# Mutating a nanobody against a Mobiluncus protein

The target was a dinitrogenase iron-molybdenum cofactor biosynthesis domain-containing protein from Mobiluncus.

Target sequence: MDMKLDIRSRNVATGELMNAAEEAQWLRNQLAPHAPAPTQALVVAVNVDGTTVGGGLGRAREIAVASVTPDGKLSQWRVEGVGWDVWHDQGPHGSHHGRIVSFMRENQVSVVVSGHAGPPMVRTLLKLGILPVLGVGGDAQDAARSAAAEYREMLAQSAG

Starting nanobody sequence: QVQLVESGGGLAKPGGSLRLSCVATGTIPEILAMGWYRQAPGKDRELVAEITSGGSTNYADSVKGRFTISRDDAKNAVYLQMSDLKSEDTAVYYCNIFTMRKIGILSIFAEYWGQGTRVTVSS

Here is the predicted structure of the unmutated complex.
Amino acid sequence: MDMKLDIRSRNVATGELMNAAEEAQWLRNQLAPHAPAPTQALVVAVNVDGTTVGGGLGRAREIAVASVTPDGKLSQWRVEGVGWDVWHDQGPHGSHHGRIVSFMRENQVSVVVSGHAGPPMVRTLLKLGILPVLGVGGDAQDAARSAAAEYREMLAQSAG
Amino acid sequence: QVQLVESGGGLAKPGGSLRLSCVATGTIPEILAMGWYRQAPGKDRELVAEITSGGSTNYADSVKGRFTISRDDAKNAVYLQMSDLKSEDTAVYYCNIFTMRKIGILSIFAEYWGQGTRVTVSS
Repeated sequence: MDMKLDIRSRNVATGELMNAAEEAQWLRNQLAPHAPAPTQALVVAVNVDGTTVGGGLGRAREIAVASVTPDGKLSQWRVEGVGWDVWHDQGPHGSHHGRIVSFMRENQVSVVVSGHAGPPMVRTLLKLGILPVLGVGGDAQDAARSAAAEYREMLAQSAG
Repeated sequence: QVQLVESGGGLAKPGGSLRLSCVATGTIPEILAMGWYRQAPGKDRELVAEITSGGSTNYADSVKGRFTISRDDAKNAVYLQMSDLKSEDTAVYYCNIFTMRKIGILSIFAEYWGQGTRVTVSS
């Protein structure tokens, strides 16, 4: 028996103790109602610092938005100036999260890539049915393709 | 197994200062963020401050300019410097760490909580 699979930790959204299998099923349940058809492109948002993945999502200056097809082709790469670093330091924290939510919904984002984010941001993204791909660096377009592949593989495991 | 040990709470006068400490021990997955939450009697637990592994910070509006969060990566420790304390800061303060671990392609996000340390600010 793999002891790592039996380790329980508190789920970030519910607070319930779960092992790896329970966490995987819970995550698939959060994503599946929002997932586009398997034949459709996924919309990926990437926190960018130039051509690389940026650090903290809540303080992003620019977000790249792109589509990734089922066979991994990236298209329609568009960089939006969002200025969340400025808005983060001004006004109530809740209104800042609202701006991020609006951006994600307006662009029909399925996957978000960033270096870092905290539990409140991750909970918000999961409630929207958006997969957060964190702890990532390097080339932003490569990261977008990899994140889309991760999303698709996660959903395929629930089907099968 | 992850264990969090908080210290530094206690009694303070209005305008005073306290420094909270929290050290994570055990087999700790990749830490994405560390933070402090608080819960006053009869109220819900609320975020006070967080700091990501990249160093970005976030504060509740009620503590901005008065509290400072910091971390020591070598010790997996997080600190909360509380200054200009007010009676409304009275609460139990909980250390939180937010982690990620991978099993194959699965990223598992998890939170770990300390036992809490009481802070009382009385006139």

All structures and changes in binding described here were predicted by computation, not measured.

## N58E and E111Y

Against the target, the N58E/E111Y mutant was predicted to perform worse than the parent sequence, here the starting nanobody. In the binder's CDR2, E58 added a hydrogen bond to target H88. In CDR3, Y111 still packed against target V12 and P119 and gained a backbone hydrogen bond with R10, but the salt bridge to target R123 became a hydrogen bond. Losing that charge pair may have outweighed the gains.

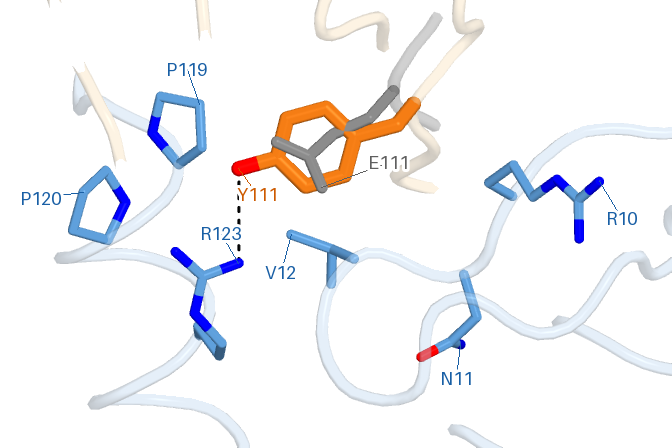
Binder E111Y near target V12, P119 and R123, with the old side chain gray, the new one orange and target residues blue. In every panel, a dashed line is a polar contact in that particular model; the description keeps to bonds found in a majority of the models.

## F98N and I105V

With F98N and I105V, the binder was predicted to bind far less tightly. In CDR3, F98 had rested against target V12, G118, P119 and V122, and I105 against target E153 and M154. The mutant could not be placed reliably. Polar asparagine probably suited the nonpolar patch poorly, although shortening residue 105 may also have mattered.

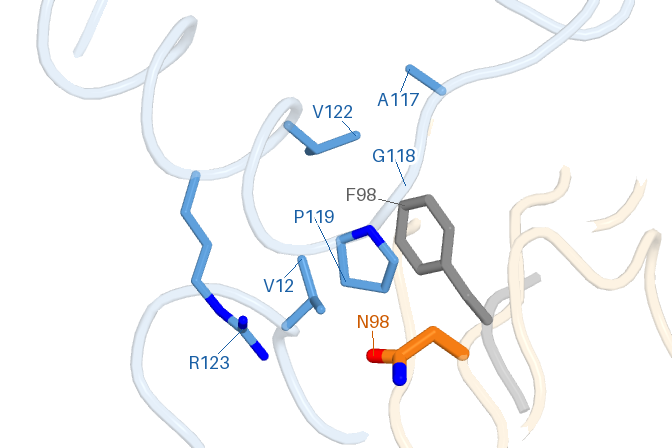
Binder F98N beside target V12, G118, P119 and V122.

## N58G and I105R

Versus the parent sequence, N58G/I105R bound worse in the model. Glycine gave up the contact with target H88. Binder R105 formed a salt bridge with target E153 but lost isoleucine's packing on E153 and M154, while binder I103, I108 and E111 also lost contacts. The new charge pair apparently could not compensate.

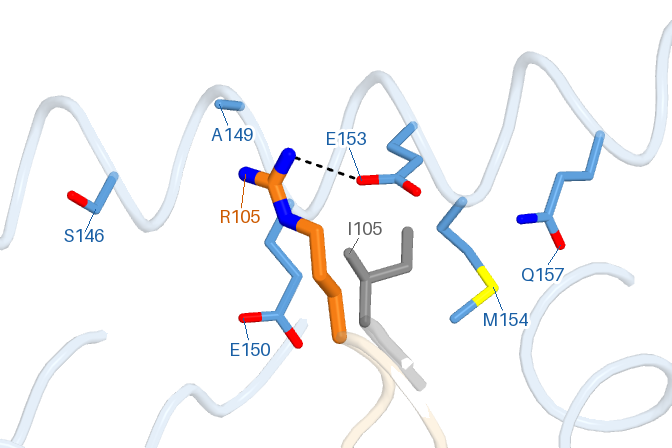
Binder I105R near target E150, E153 and M154.

## L32S and L106E

The L32S/L106E form was predicted to perform far worse than the parent sequence. Binder L32, in CDR1, had touched target L134, while L106, in CDR3, had lain against target A24 and M154. No dependable complex emerged. Both mutations put polar groups against nonpolar side chains, which plausibly removed favorable hydrophobic burial.

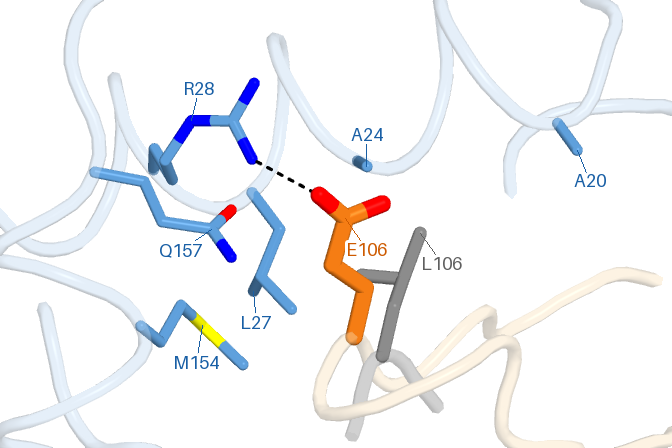
Binder L106E near target A24, L27 and M154.

## L106Y and E111Y

With L106Y and E111Y, modelled binding was far weaker, and the binder's placement was uncertain. E111Y again removed the charge that paired with target R123. Tyrosine may also have been too bulky for leucine's place beside target A24 and M154, but neither mutation was tested alone.

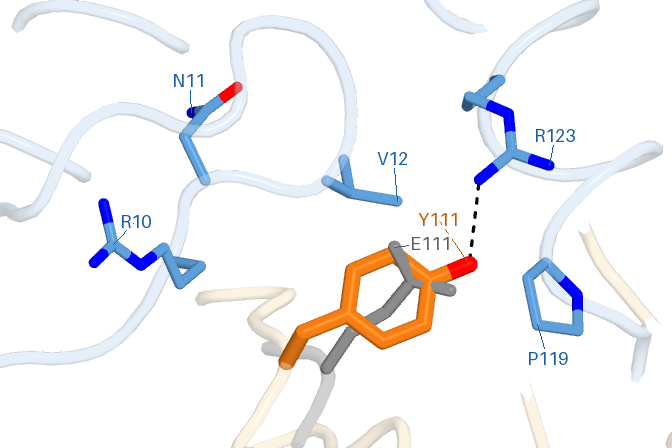
Binder E111Y beside target R10, V12, P119 and R123.

## I105M and S107F

Compared with the parent sequence, I105M/S107F was predicted to bind far worse. In CDR3, I105 had packed against target E153 and M154, whereas S107 had only grazed target L27 and E150. The mutations introduced a flexible chain and a large ring, but without a reliable structure the cause remained unresolved.

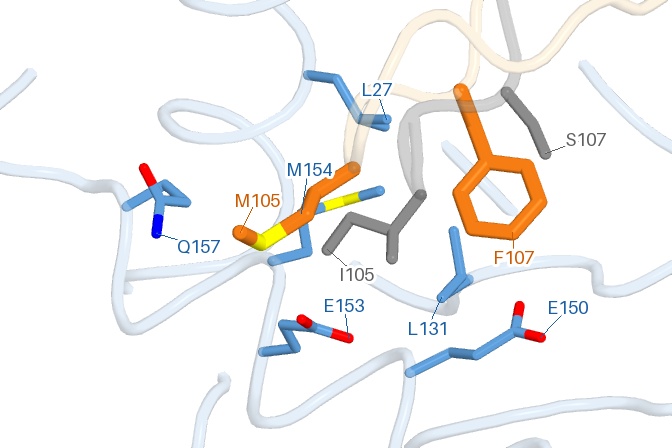
Binder I105M and S107F near target L27, E150, E153 and M154.

## S56N and F109W

Against the target, the S56N/F109W form performed far worse in the prediction and had no trustworthy binding orientation. Binder S56, in CDR2, had merely brushed target G56 and R59. F109, in CDR3, had nestled among target V12, V122, P132 and L134, where tryptophan's larger ring system may not have fitted.

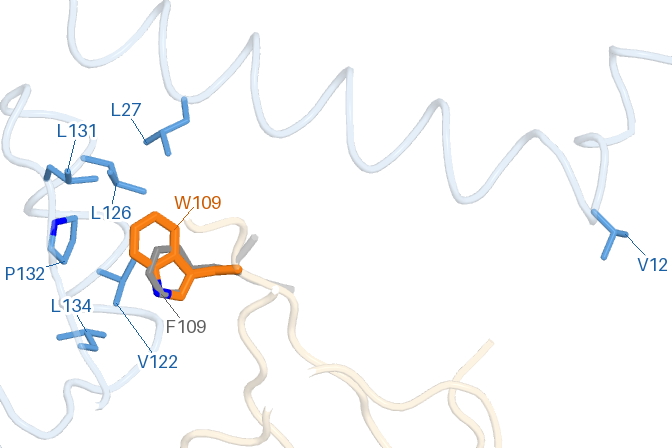
Binder F109W among target V12, V122, P132 and L134.

## A33P and E50D

With A33P and E50D, the binder was expected to bind less tightly. A33, in CDR1, and E50, in CDR2, had made only glancing contact around target G118 and P119, and the mutant's position was unclear. Proline restricts the backbone and aspartate shortens the side chain, but the contacts did not explain the result.

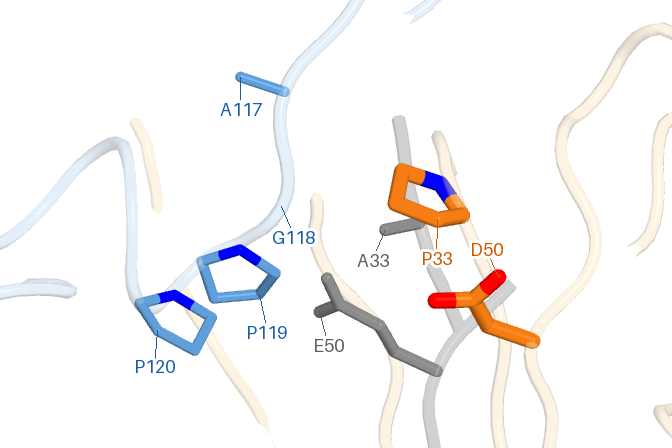
Binder A33P and E50D near target A117, G118, P119 and P120.

## E30R and G54D

Versus the parent sequence, E30R/G54D was predicted to bind better. In CDR1, E30 had scarcely reached target G135, whereas the longer R30 packed against it and hydrogen-bonded to its backbone. In CDR2, D54 replaced glycine's backbone hydrogen bond to target H116 with packing.

Binder M100, I105 and L106 also gained contacts, although E111 lost target V12. Arginine's reach and hydrogen-bond donors may have helped, but its contribution was not isolated. Both mutations entered the parent sequence.

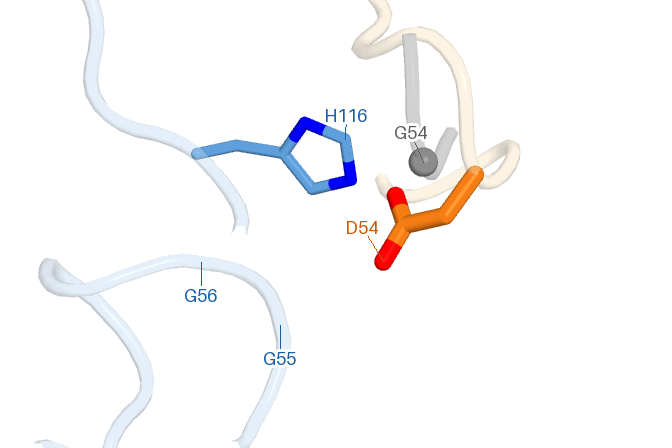
Binder G54D beside target G55, G56 and H116.

## T52Y and I103R

The T52Y/I103R form was computed to perform worse than the new parent sequence. In CDR2, Y52 packed against target H116 as threonine had. In CDR3, I103 had leaned on target K4 and L5, but R103 only skimmed target A20. Binder R101 also lost contacts with target K4 and I7, suggesting that this stretch loosened despite gains at binder S107 and I108.

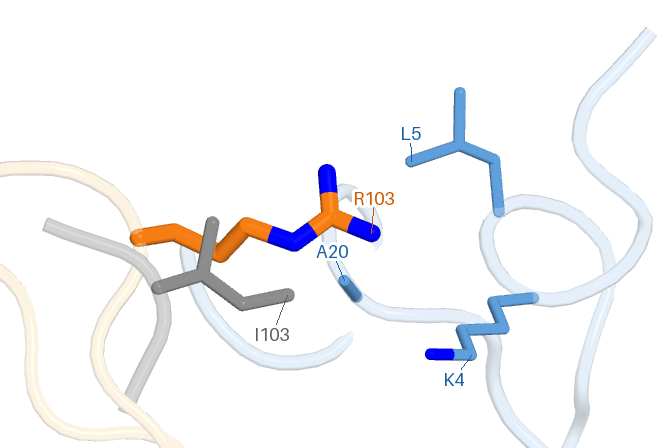
Binder I103R near target K4, L5 and A20.

## T52Y and F109Y

With T52Y and F109Y, the binder was predicted to bind more tightly. Binder Y52 again met target H116, which gained a hydrogen bond from binder S56. Y109 lost packing against target V12 and V122 but kept P132 and L134 and hydrogen-bonded to their backbone.

Tyrosine plausibly suited this target strand by combining a ring for packing with a hydroxyl for backbone groups. Its share of the gain was not isolated, and both mutations joined the parent sequence.

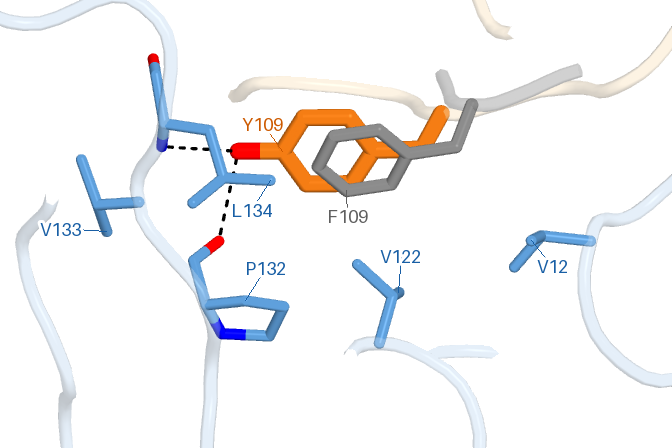
Binder F109Y beside target P132, V133 and L134.

## D54N and S107D

Relative to the updated parent sequence, D54N/S107D bound worse in the model. Binder D54 had by now formed a hydrogen bond to target H116, which N54 hardly touched. S107 had hydrogen-bonded to target E150 through both backbone and side chain. D107 kept the backbone bond but brought like charges together, and binder K102 lost its salt bridge to E150. Repulsion probably contributed.

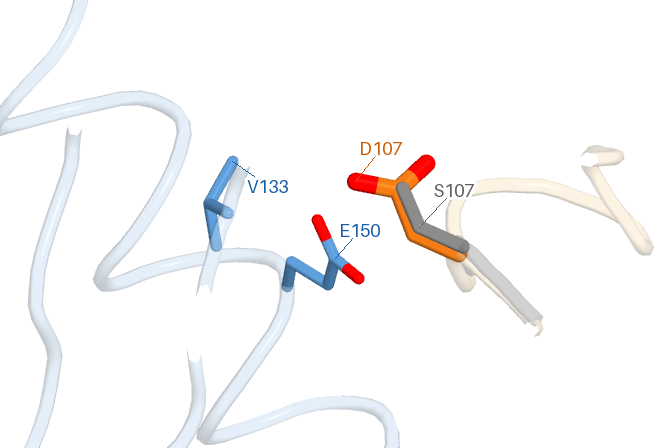
Binder S107D near target V133 and E150.

## E50L and A110E

Against the target, the E50L/A110E form was predicted to perform on a par with the parent sequence. Binder L50 gained packing on target P119. In CDR3, where alanine had made little contact, E110 hydrogen-bonded to target S9 but approached negatively charged target E23. Gains and costs may have cancelled, and neither mutation was kept.

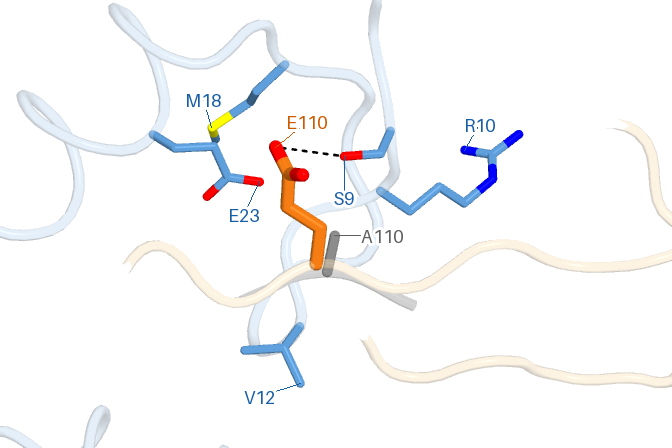
Binder A110E near target S9, R10 and E23.

## E111D and Y112E

With E111D and Y112E, the binder bound less tightly in the prediction. The shorter D111 preserved the salt bridge to target R123 and the backbone bond with R10 but no longer packed against P119. At the end of CDR3, E112 lost tyrosine's packing on target S9. Retaining the charge pair was apparently insufficient as the surrounding packing diminished.

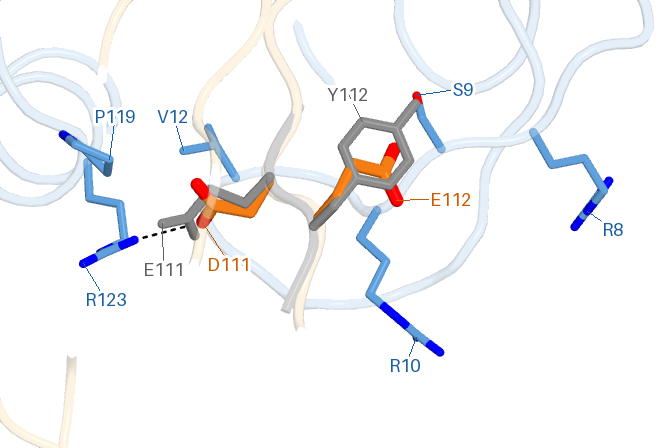
Binder E111D and Y112E near target S9, R10, P119 and R123.

## P29S and Y52W

Versus the parent sequence, P29S/Y52W was computed to bind worse. Binder position 29, in CDR1, made no consistent contact in either form. W52 still touched target H116, but binder D54 and N58 lost hydrogen bonds to target H116 and H88, with N58 bonding to target R59 instead. The larger ring may have displaced CDR2, or removing proline may have relaxed CDR1.

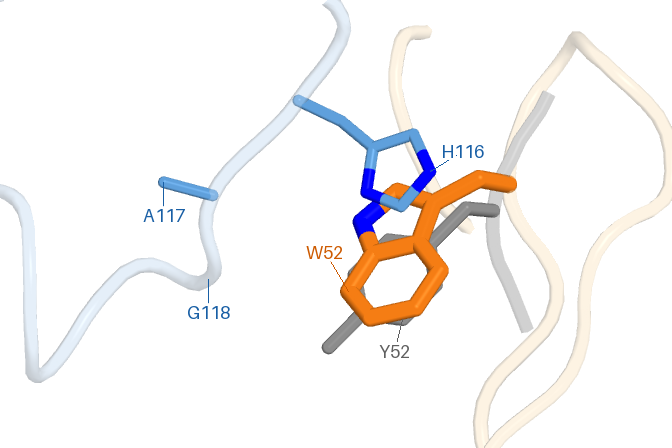
Binder Y52W beside target H116, A117 and G118.

## S107R and A110E

The S107R/A110E form performed about as well as the parent sequence in the model. Binder R107 exchanged serine's hydrogen bonds to target E150 for a salt bridge and reached target V133 and L134, while E110 engaged target S9 and R10. However, binder K102 lost its own bridge to E150, so one charge pair seemingly just replaced another. The parent sequence was retained.

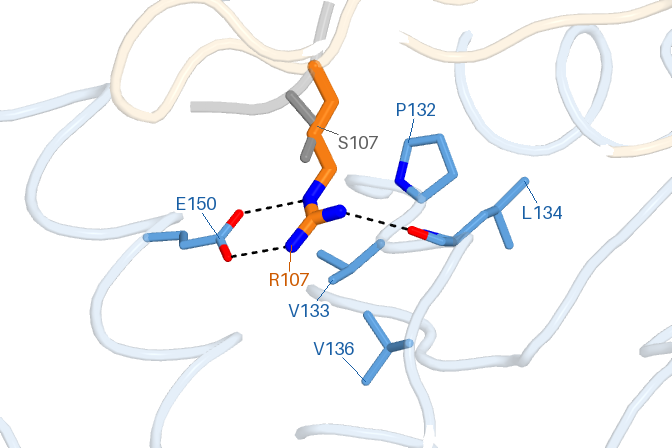
Binder S107R near target V133, L134 and E150.

## S56D and S107T

With S56D and S107T, the binder was expected to bind about as tightly as before. Binder D56 traded a hydrogen bond to target H116 for a salt bridge with target R59. T107 preserved the hydroxyl's bond to target E150 but lost the backbone bond. These exchanges appeared to balance, and neither mutation was carried forward.

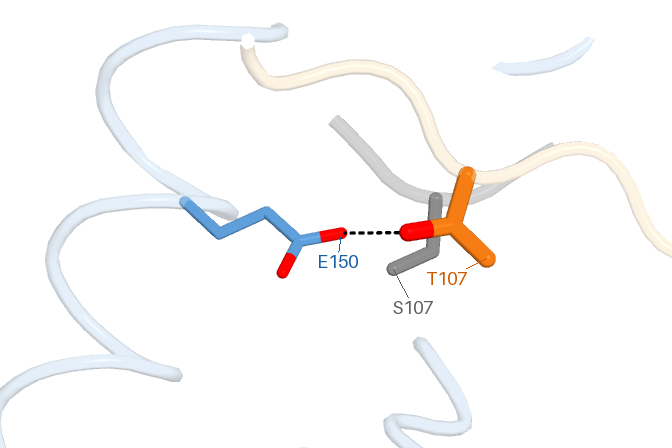
Binder S107T beside target E150.

## Y52R and I105Y

Compared with the parent sequence, Y52R/I105Y was predicted to bind far worse. Binder R52 placed a positive charge near target R59, and Y105 kept packing on target E153 but lost E150. The binder shifted, and its D54, S56 and N58 lost their hydrogen bonds to target H116 and H88. Repulsion in CDR2 and added bulk in CDR3 could each have contributed.

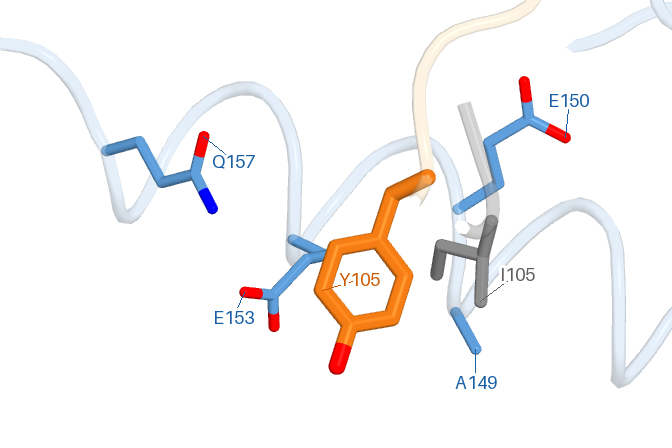
Binder I105Y near target A149, E150, E153 and Q157.

## E30R, T52Y, G54D and F109Y together

The best design carried these four mutations and was predicted to bind far better than the starting nanobody, with a confidently modelled interface.

Final sequence: QVQLVESGGGLAKPGGSLRLSCVATGTIPRILAMGWYRQAPGKDRELVAEIYSDGSTNYADSVKGRFTISRDDAKNAVYLQMSDLKSEDTAVYYCNIFTMRKIGILSIYAEYWGQGTRVTVSS

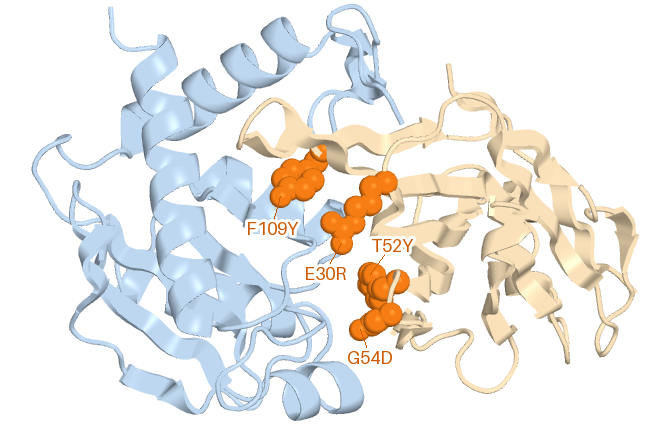
The final complex, with the target pale blue, the binder pale orange and side chains that differ from the start as orange spheres.

Because mutations came in pairs, preferences at single positions remained inferences. The predictions favored nonpolar side chains at binder L32 and F98, around target L134 and P119, and aliphatic ones at binder I103, I105 and L106, against the target helices. Binder Y109 supplied both packing and backbone hydrogen bonds, while K102 and E111 paired with target E150 and R123.

Outside CDR3, the predictions favored binder R30 reaching target G135, and binder Y52 and D54 meeting target H116. Binder positions 50, 56, 107 and 110 tolerated some substitutions. Mutants fared worse when they made the hydrophobic contacts polar, put tryptophan at binder 52 or 109, replaced binder I105 or E111, or set like charges beside target E150 or R59.